Designing a minibinder against a Lentisphaerota transposase-domain protein

The target is a transposase IS111A/IS1328/IS1533 N-terminal domain-containing protein from Lentisphaerota.

Target sequence: MPILTRRPVILLAVDAGLRCGLAGYGPEGQLQYYASRHFRNKSVMKKAIFHMLNEFNQLQYLVVEGAGDYALAWEHEAQRRGLTFQWISAETWRKAILLQRERRTGKKAKHHADALAREIIRQHGAKRPTSLRHDVAEAILIGYWATAFLRTGSDRGQAPT

Starting binder sequence: DPRWQIRFLRFSIRTGVEEIRERIRKAKNRRARRKARRLLRRVARSKKRQIRRLKRFRRNKRKVQRLARKINRSANKELRRIRKLLRRAS

Backbone model:
């Protein structure tokens, strides 16, 4: 069962597709929600996006990784609701996260994504999951990357470019 | 919080611009590469100016939200157009 919290989710990160991962982050950059969803087809997915976003009445930001038509469905709903939308490539967030993780620990890990996502859950989500699907792990990392500025503020002065 | 909206908007645009720069670096078609670079520079400069002006309204939450949304939608549209241009030329 996904973690549900009474604290607001202001940013939702999505690993888009018919099998999609979701991760919700609060105003202090804390992980508040995660879930995996499976949709039979695109038509069902589009209807589900509408209903899912209704449950996040304080949502302000939507960050989506995924193939064109799948990501566009999320973007369309974000525009309808007045959310700030960011599409990203998998390469973009992986470069940022893996480099940070490797520098911070000084070790390379064979399972960086899953291990890092589990570490984030332990630090922010409080409850250890019984299982963690890879699409949820990726959504958690996407959201962690997108909310880094809420936790440190250092990105303002140290941007790569 | 208006400051967070402005910060995220800047982060979003910077991320999108950098992603397009990488696509330009990989593009084989010289004419498309030059056109994409010119368009990208224009988008980056325009959005940076718009964000700077947006900071003047940071005490007005509703105005910041409205303007930030417009800037975000415009940037997403323009960047998608550049990605499409590069895809068609490849």
């Amino acid at each position: 069962m996904p973690i549900l919290t009474r604290r607001p989710v202001i940013l939702l990160a999505v690993d888009a597709g018919l099998r999609c991962g979701l991760a919700g982050y609060g105003p202090e950059g804390q992980l508040q929600y995660y879930a995996s969803r499976h949709f039979r087809n695109k038509s069902v997915m589009k209807k589900a996006i509408f209903h899912m976003l209704n449950e996040f009445n304080q949502l302000q930001y939507l960050v989506v990784e995924g193939a064109g038509d799948y990501a566009l469905a999320w973007e369309h709903e974000a525009q309808r609701r007045g959310l700030t939308f960011q599409w990203i490539s998998a390469e973009t967030w992986r470069k940022a996260i893996l480099l940070q993780r490797e520098r911070r620990t000084g070790k390379k890990a064979k399972h960086h994504a899953d291990a890092l996502a589990r570490e984030i859950i332990r630090q922010h989500g409080a409850k250890r999951p019984t299982s963690l699907r890879h699409d949820v792990a990726e959504a958690i990392l996407i959201g962690y990357w997108a909310t880094a500025f809420l936790r440190t503020g250092s990105d303002r002065g140290q941007a790569p470019t | 919080d208006p400051r967070w909206q402005i910060r995220f908007l800047r982060f979003s645009i910077r991320t999108g611009v950098e992603e397009i720069r990488e696509r330009i670096r990989k593009a084989k078609n010289r004419r498309a590469r030059r056109k994409a670079r010119r368009l990208l520079r224009r988008v980056a400069r325009s959005k940076k100016r718009q964000i700077r002006r947006l900071k003047r309204f940071r005490r007005n939450k509703r105005k910041v939200q409205r303007l930030a949304r417009k800037i975000n939608r415009s940037a997403n549209k323009e960047l998608r157009r550049i990605r499409k241009l590069l895809r068609r030329a490849s």

All structures and binding effects described here are computed estimates that still await experimental confirmation.

The first step gives the binder methionine in place of Trp4, in helix 1, and serine in place of Asn72, in helix 3. Against the target, this variant is predicted to perform far worse than the incumbent, which is the starting design. Trp4 lies against the target's Phe149 and Leu150, while Asn72 rests on target Thr84 and hydrogen-bonds to the backbone of Phe85. The variant has no reliable bound position. Methionine lacks the broad ring and serine has a shorter reach, so either could be responsible.

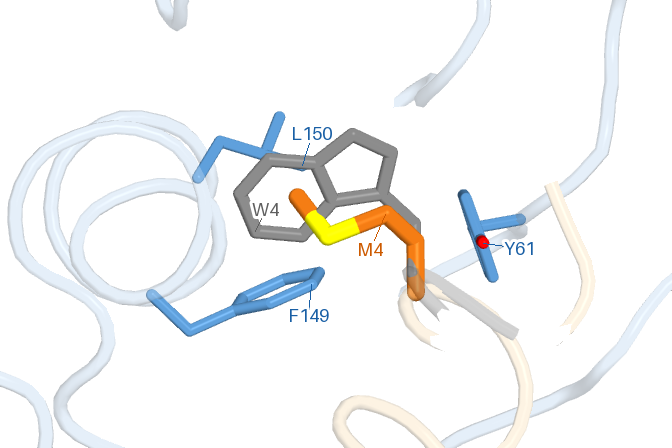
Methionine in place of binder Trp4, near target Tyr61, Phe149 and Leu150, with the old side chain gray, the new one orange and target residues blue. Only one of the repeated predictions is pictured each time, with dashes for its possible hydrogen bonds; the text counts only contacts that most of the models share.

The next step puts phenylalanine in place of Gln5, in helix 1. In comparison to the incumbent, this binder shows a predicted loss of affinity. Gln5 takes part in a backbone hydrogen bond with the target's Tyr61, whereas phenylalanine packs against Tyr61 and Gln60 without that bond. The added packing apparently does not make up for the polar contact.

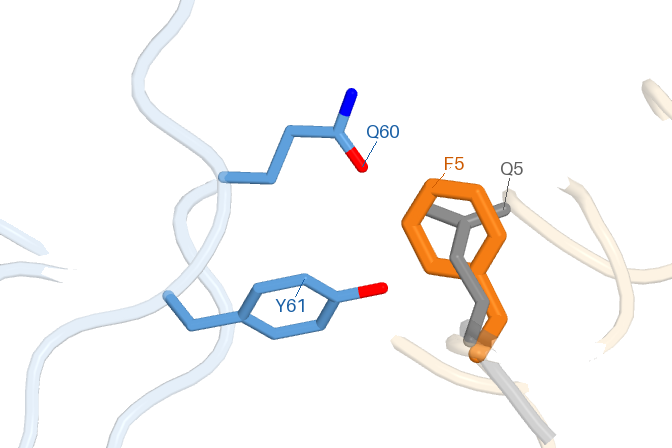
Phenylalanine in place of binder Gln5, with target Gln60 and Tyr61.

Should serine be put in place of Asp1, at the binder's tip, and alanine in place of Ser12, in helix 1, recognition of the target is expected to improve. Asp1 has no lasting contact, and Ser1 only grazes the target's Gln60. Ala12 gives up serine's hydrogen bond to target Gln86 but still packs there and adds Tyr61. The binder resettles: Trp4 reaches the target's Pro27 and Phe8 reaches its Ile10 and Gln60, while a few other contacts lapse. A small, nonpolar, helix-favoring residue may suit position 12, though neither substitution is tested alone. Both are carried forward in the new incumbent.

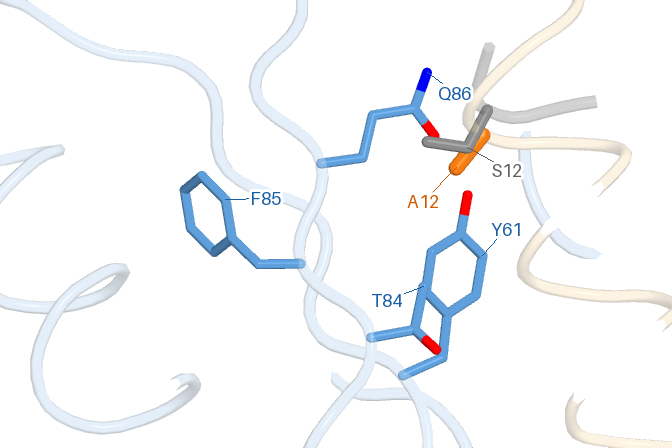
Alanine in place of binder Ser12, with target Tyr61, Thr84, Phe85 and Gln86.

Next come methionine in place of Arg7, in helix 1, and arginine in place of Gln65, in helix 3. Against the target, the variant is predicted to do much worse than the incumbent. Arg7 packs on the target's Phe149 and hydrogen-bonds to its backbone. Methionine spreads over Phe149, Leu150 and Gly153, but its side chain cannot donate that bond. Arg65 just brushes target Gly82, where glutamine had no regular partner. The binder shifts, and its Phe8 leaves the target's Ile10, Gln60 and Phe149. The missing bond may matter, but the two substitutions cannot be separated.

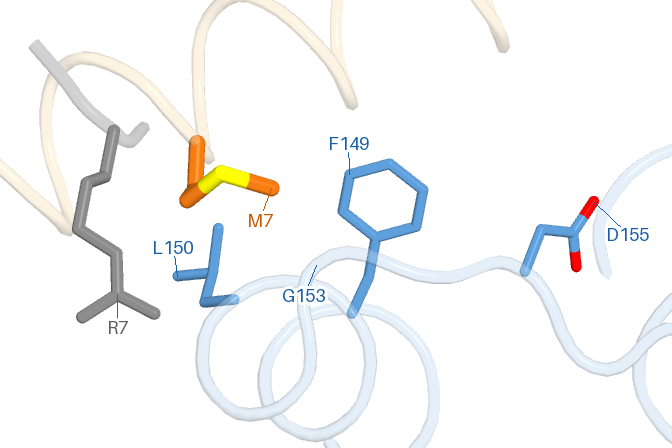
Methionine in place of binder Arg7, with target Phe149, Leu150, Gly153 and Asp155.

Compared with the incumbent, the binder carrying asparagine in place of Glu19, in helix 1, shows a large predicted loss of affinity. Glu19 only skims the target's Trp87, Ser89 and Thr92. Asparagine packs on Trp87 and Ile88 and hydrogen-bonds to Thr92 and the Trp87 backbone, so the local contacts do not explain the result. The binder does move, and its Phe8 loses the target's Ile10, Gln60 and Leu150. Asparagine is also a poorer helix former than glutamate, which may contribute.

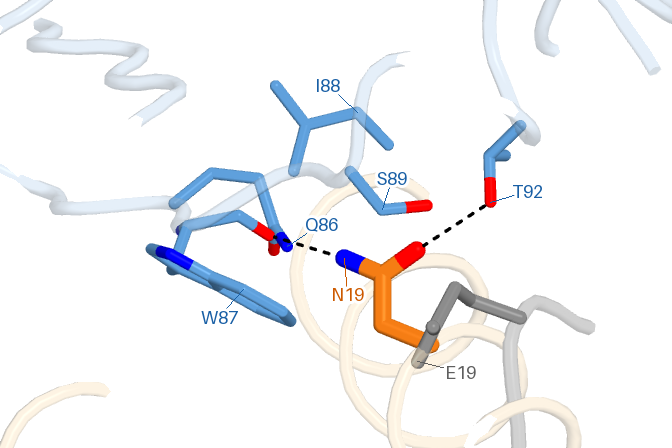
Asparagine in place of binder Glu19, with target Gln86, Trp87, Ile88, Ser89 and Thr92.

With histidine in place of Glu18 and arginine in place of Lys26, both in helix 1, recognition of the target is expected to deteriorate sharply. Glu18 has no consistent partner, and histidine makes only glancing contact with the target's Thr92. Arg26 keeps the salt bridge that lysine makes to target Glu91. Further away, the binder's Arg7 loses its hydrogen bond and its Phe8 loses some packing. Little at the substituted sites accounts for so large a drop.

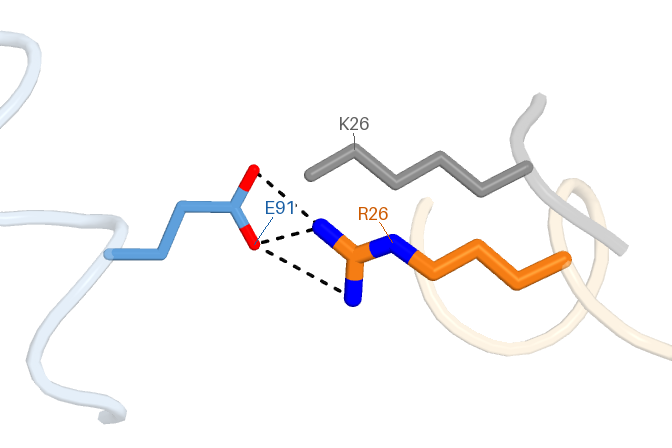
Arginine in place of binder Lys26, with target Glu91.

The following step puts leucine in place of Trp4. Against the target, this variant is predicted to fall far short of the incumbent. Tryptophan now spans the target's Ile10, Pro27 and Leu150, and with leucine no dependable binding arrangement emerges. This substitution stands alone, so it shows that being hydrophobic is not enough here. The site probably needs the breadth of the indole ring, a reading that also fits the earlier methionine variant.

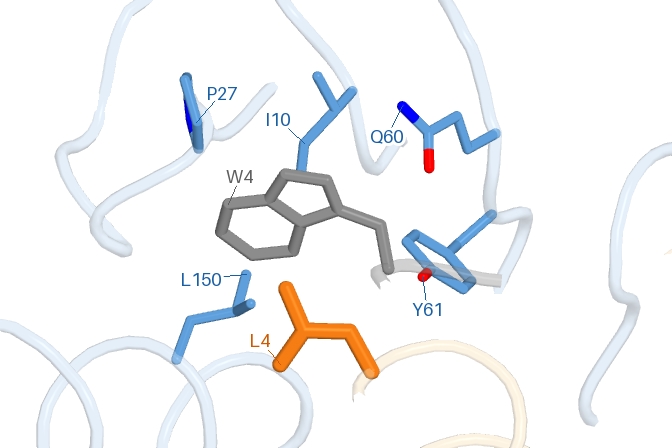
Leucine in place of binder Trp4, with target Ile10, Pro27, Gln60, Tyr61 and Leu150.

In comparison to the incumbent, the binder with glycine in place of Asn72 and phenylalanine in place of Arg73, both in helix 3, shows a steep loss of predicted affinity. Asn72 hydrogen-bonds to the backbone of the target's Phe85, and Arg73 packs on target Gln79 and bonds to its backbone. Neither new side chain can make such bonds, and glycine tends to loosen a helix. The variant's placement becomes uncertain, perhaps because two adjacent polar attachments go at once.

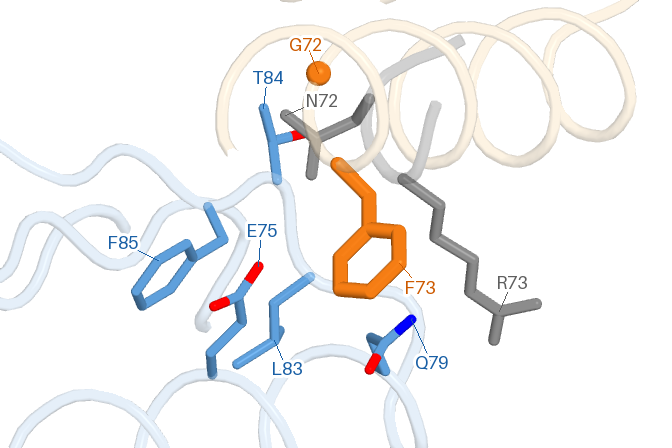
Glycine in place of binder Asn72 and phenylalanine in place of Arg73, with target Glu75, Gln79, Leu83, Thr84 and Phe85.

Should asparagine in place of Glu19 be combined with isoleucine in place of Arg83, in helix 3, recognition is predicted to become much poorer. Asn19 again makes richer contacts than glutamate, with hydrogen bonds to the target's Trp87, Ser89 and Thr92. Ile83 lies against Trp87, as arginine does. The binder shifts, its Trp4 leaving target Pro27 and its Arg7 leaving target Phe149. Since Asn19 alone is already very costly, this step says little about isoleucine beyond its failure to rescue the design.

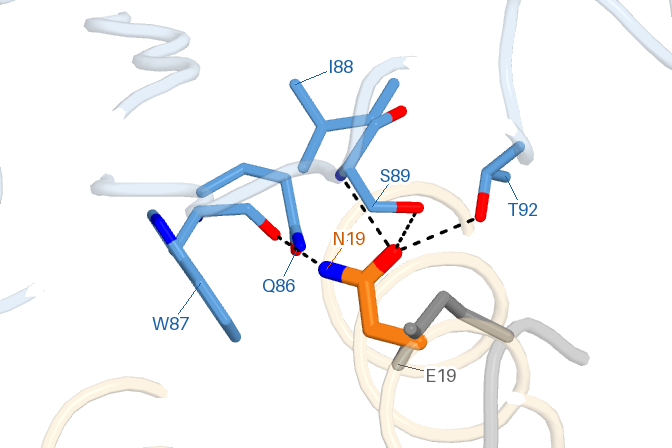
Asparagine in place of binder Glu19, with target Gln86, Trp87, Ile88, Ser89 and Thr92.

Next is alanine in place of Glu22, in helix 1. Against the target, the variant is predicted to perform worse than the incumbent. Glu22 sits near the target's like-charged Glu91 but also forms a salt bridge with its Lys95. Alanine removes both interactions and makes no lasting contact, while the binder's Arg7 and Phe8 lose some of their hold. The attraction seems to be worth more than relief from the repulsion.

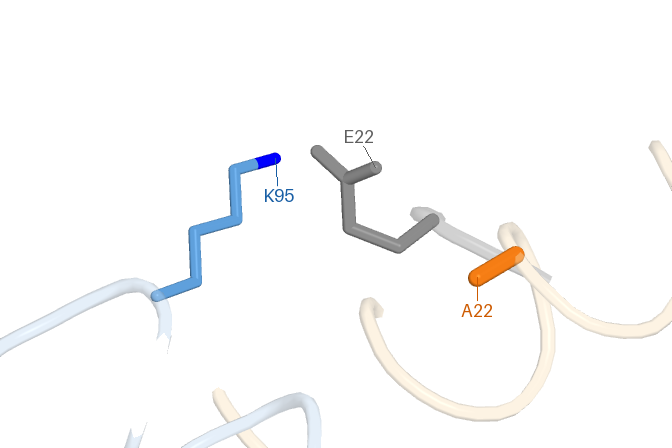
Alanine in place of binder Glu22, with target Lys95.

Relative to the incumbent, the binder carrying lysine in place of Arg23, in helix 1, and serine in place of Asn72 shows a severe predicted loss of affinity. Arg23 has only marginal contact with the target's Trp87, and lysine keeps its charge. Asn72 has the more substantial role, on the target's Thr84 and Phe85. Once again a variant lacking it finds no convincing way to dock. That points toward Asn72, although it is never changed by itself.

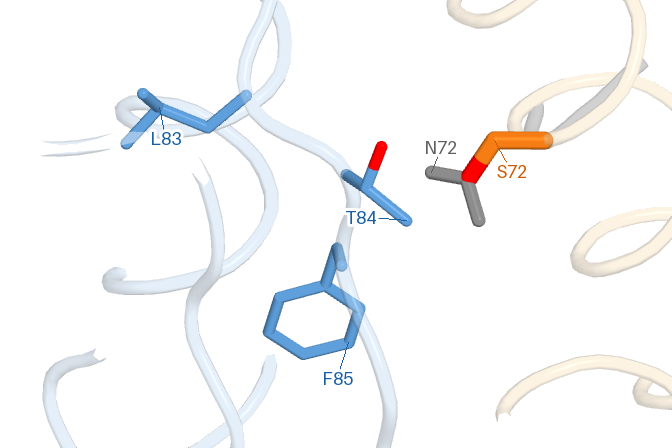
Serine in place of binder Asn72, with target Leu83, Thr84 and Phe85.

If glycine is put in place of Leu9, in helix 1, recognition of the target is expected to decline greatly. Leu9 scarcely meets the target's Thr84, yet without it the binder has no well-defined bound position. So light a contact does not explain the effect. More plausibly, glycine weakens the helix or its packing within the binder, right beside its Phe8.

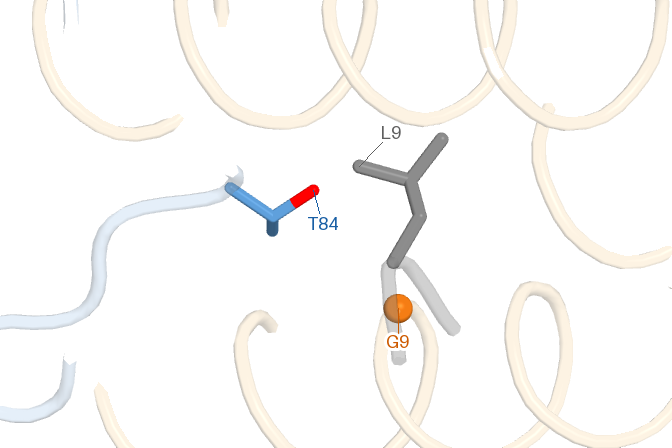
Glycine in place of binder Leu9, with target Thr84.

Another step pairs histidine in place of Glu19 with proline in place of Arg69, in helix 3. Against the target, this variant is predicted to fare far worse than the incumbent. Histidine packs on the target's Trp87, which glutamate only skims, and proline keeps arginine's contact with target Gly82. These contacts offer no explanation. Proline lacks the backbone hydrogen a helix needs and may distort helix 3, but losing Glu19 could matter as well.

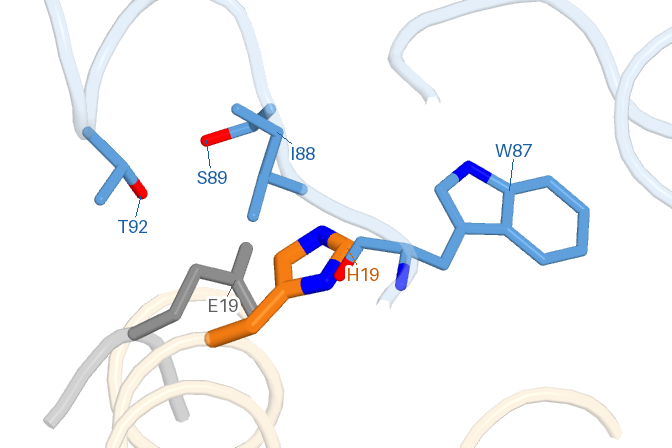
Histidine in place of binder Glu19, with target Trp87, Ile88, Ser89 and Thr92.

In comparison to the incumbent, the binder with glutamate in place of Arg83 shows a large drop in predicted affinity. Arginine lies against the target's Trp87, where a long, positively charged side chain suits the electron-rich ring. Glutamate is shorter and negative, and keeps no regular contact. Helix 1 contacts also rearrange, with the binder's Phe8 leaving the target's Gln60 and Leu150. Both the lost packing and the reversed charge are likely contributors.

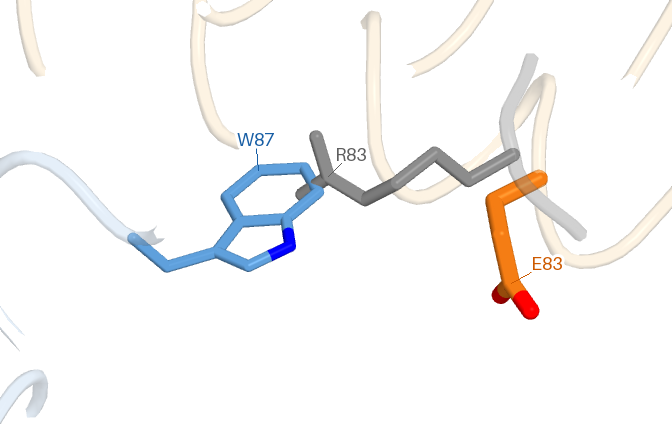
Glutamate in place of binder Arg83, with target Trp87.

Should glutamine be put in place of Glu22 and glycine in place of Arg80, in helix 3, recognition is predicted to deteriorate greatly. Glutamine packs on the target's Glu91 without repulsion but gives up the salt bridge to its Lys95. Glycine loses arginine's salt bridge to target Glu75 and may soften the helix. The binder shifts as well. Losing a charge pair on each helix is a plausible cause, though the share of each is unknown.

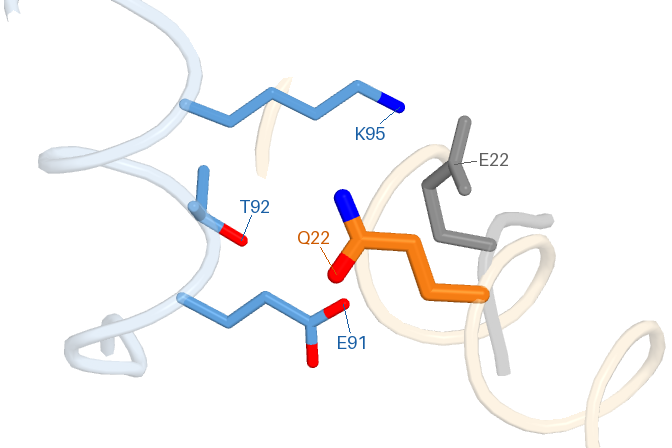
Glutamine in place of binder Glu22, with target Glu91, Thr92 and Lys95.

The next step puts tyrosine in place of Leu79, in helix 3. Against the target, this variant is predicted to perform better than the incumbent. Leucine has no lasting target contact, and tyrosine only brushes the target's Gln86, too little to explain the gain. The larger ring may instead reseat the binder. Its Trp4 gains packing on target Tyr61 and a hydrogen bond to the backbone of Leu150, and its Gln5 forms a backbone hydrogen bond with Tyr61. Meanwhile the binder's Arg7 leaves target Phe149 and its Phe8 leaves target Ile10, so those particular contacts appear dispensable. Tyr79 is carried forward.

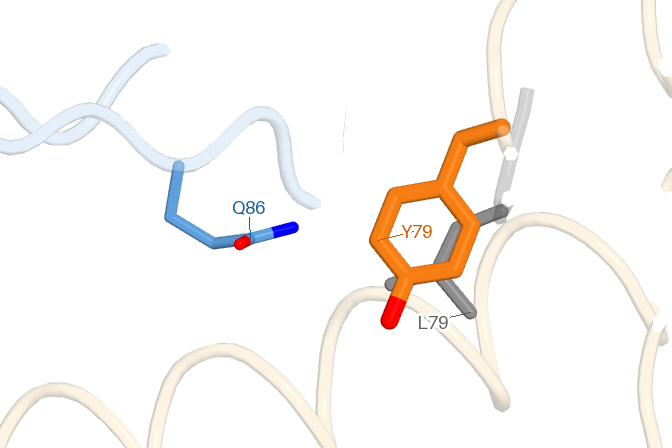
Tyrosine in place of binder Leu79, with target Gln86.

This incumbent is the best design overall. It carries Ser1, Ala12 and Tyr79, has a confidently modelled interface and is predicted to bind far better than the starting design.

Final binder sequence: SPRWQIRFLRFAIRTGVEEIRERIRKAKNRRARRKARRLLRRVARSKKRQIRRLKRFRRNKRKVQRLARKINRSANKEYRRIRKLLRRAS

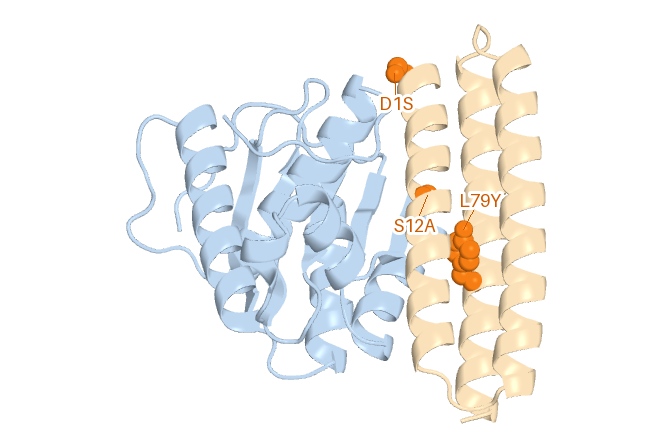
The whole final complex, with the target pale blue, the binder pale orange and the side chains that differ from the start as orange spheres.

For this target, the predictions favor large aromatic side chains on helix 1. The binder's Trp4, Phe8 and Phe11 together cover a mostly hydrophobic target surface that includes Ile10, Pro27, Tyr61, Val63, Trp145, Phe149 and Leu150. Of the three, only Trp4 is tested directly, and smaller hydrophobic residues serve poorly there. Around this core, the favored binder has glutamine at 5, arginine at 7 to reach target backbone, a small residue such as alanine at 12, and glutamate at 19 and 22.

On helix 3, the predictions favor polar side chains matched to their partners. The binder's Asn72 and Asn76 bond to the backbone of target Phe85, its Arg80 pairs with target Glu75, and its Arg83 lies against target Trp87, with tyrosine preferred to leucine at 79. They disfavor glycine or proline within the helices, a negative charge at 83, and the removal of hydrogen bonds or salt bridges, though much of that evidence comes from paired substitutions. Extra local contacts, as with Phe5 or Asn19, are no guarantee of better predicted binding, so each substitution should be judged by how the whole binder sits.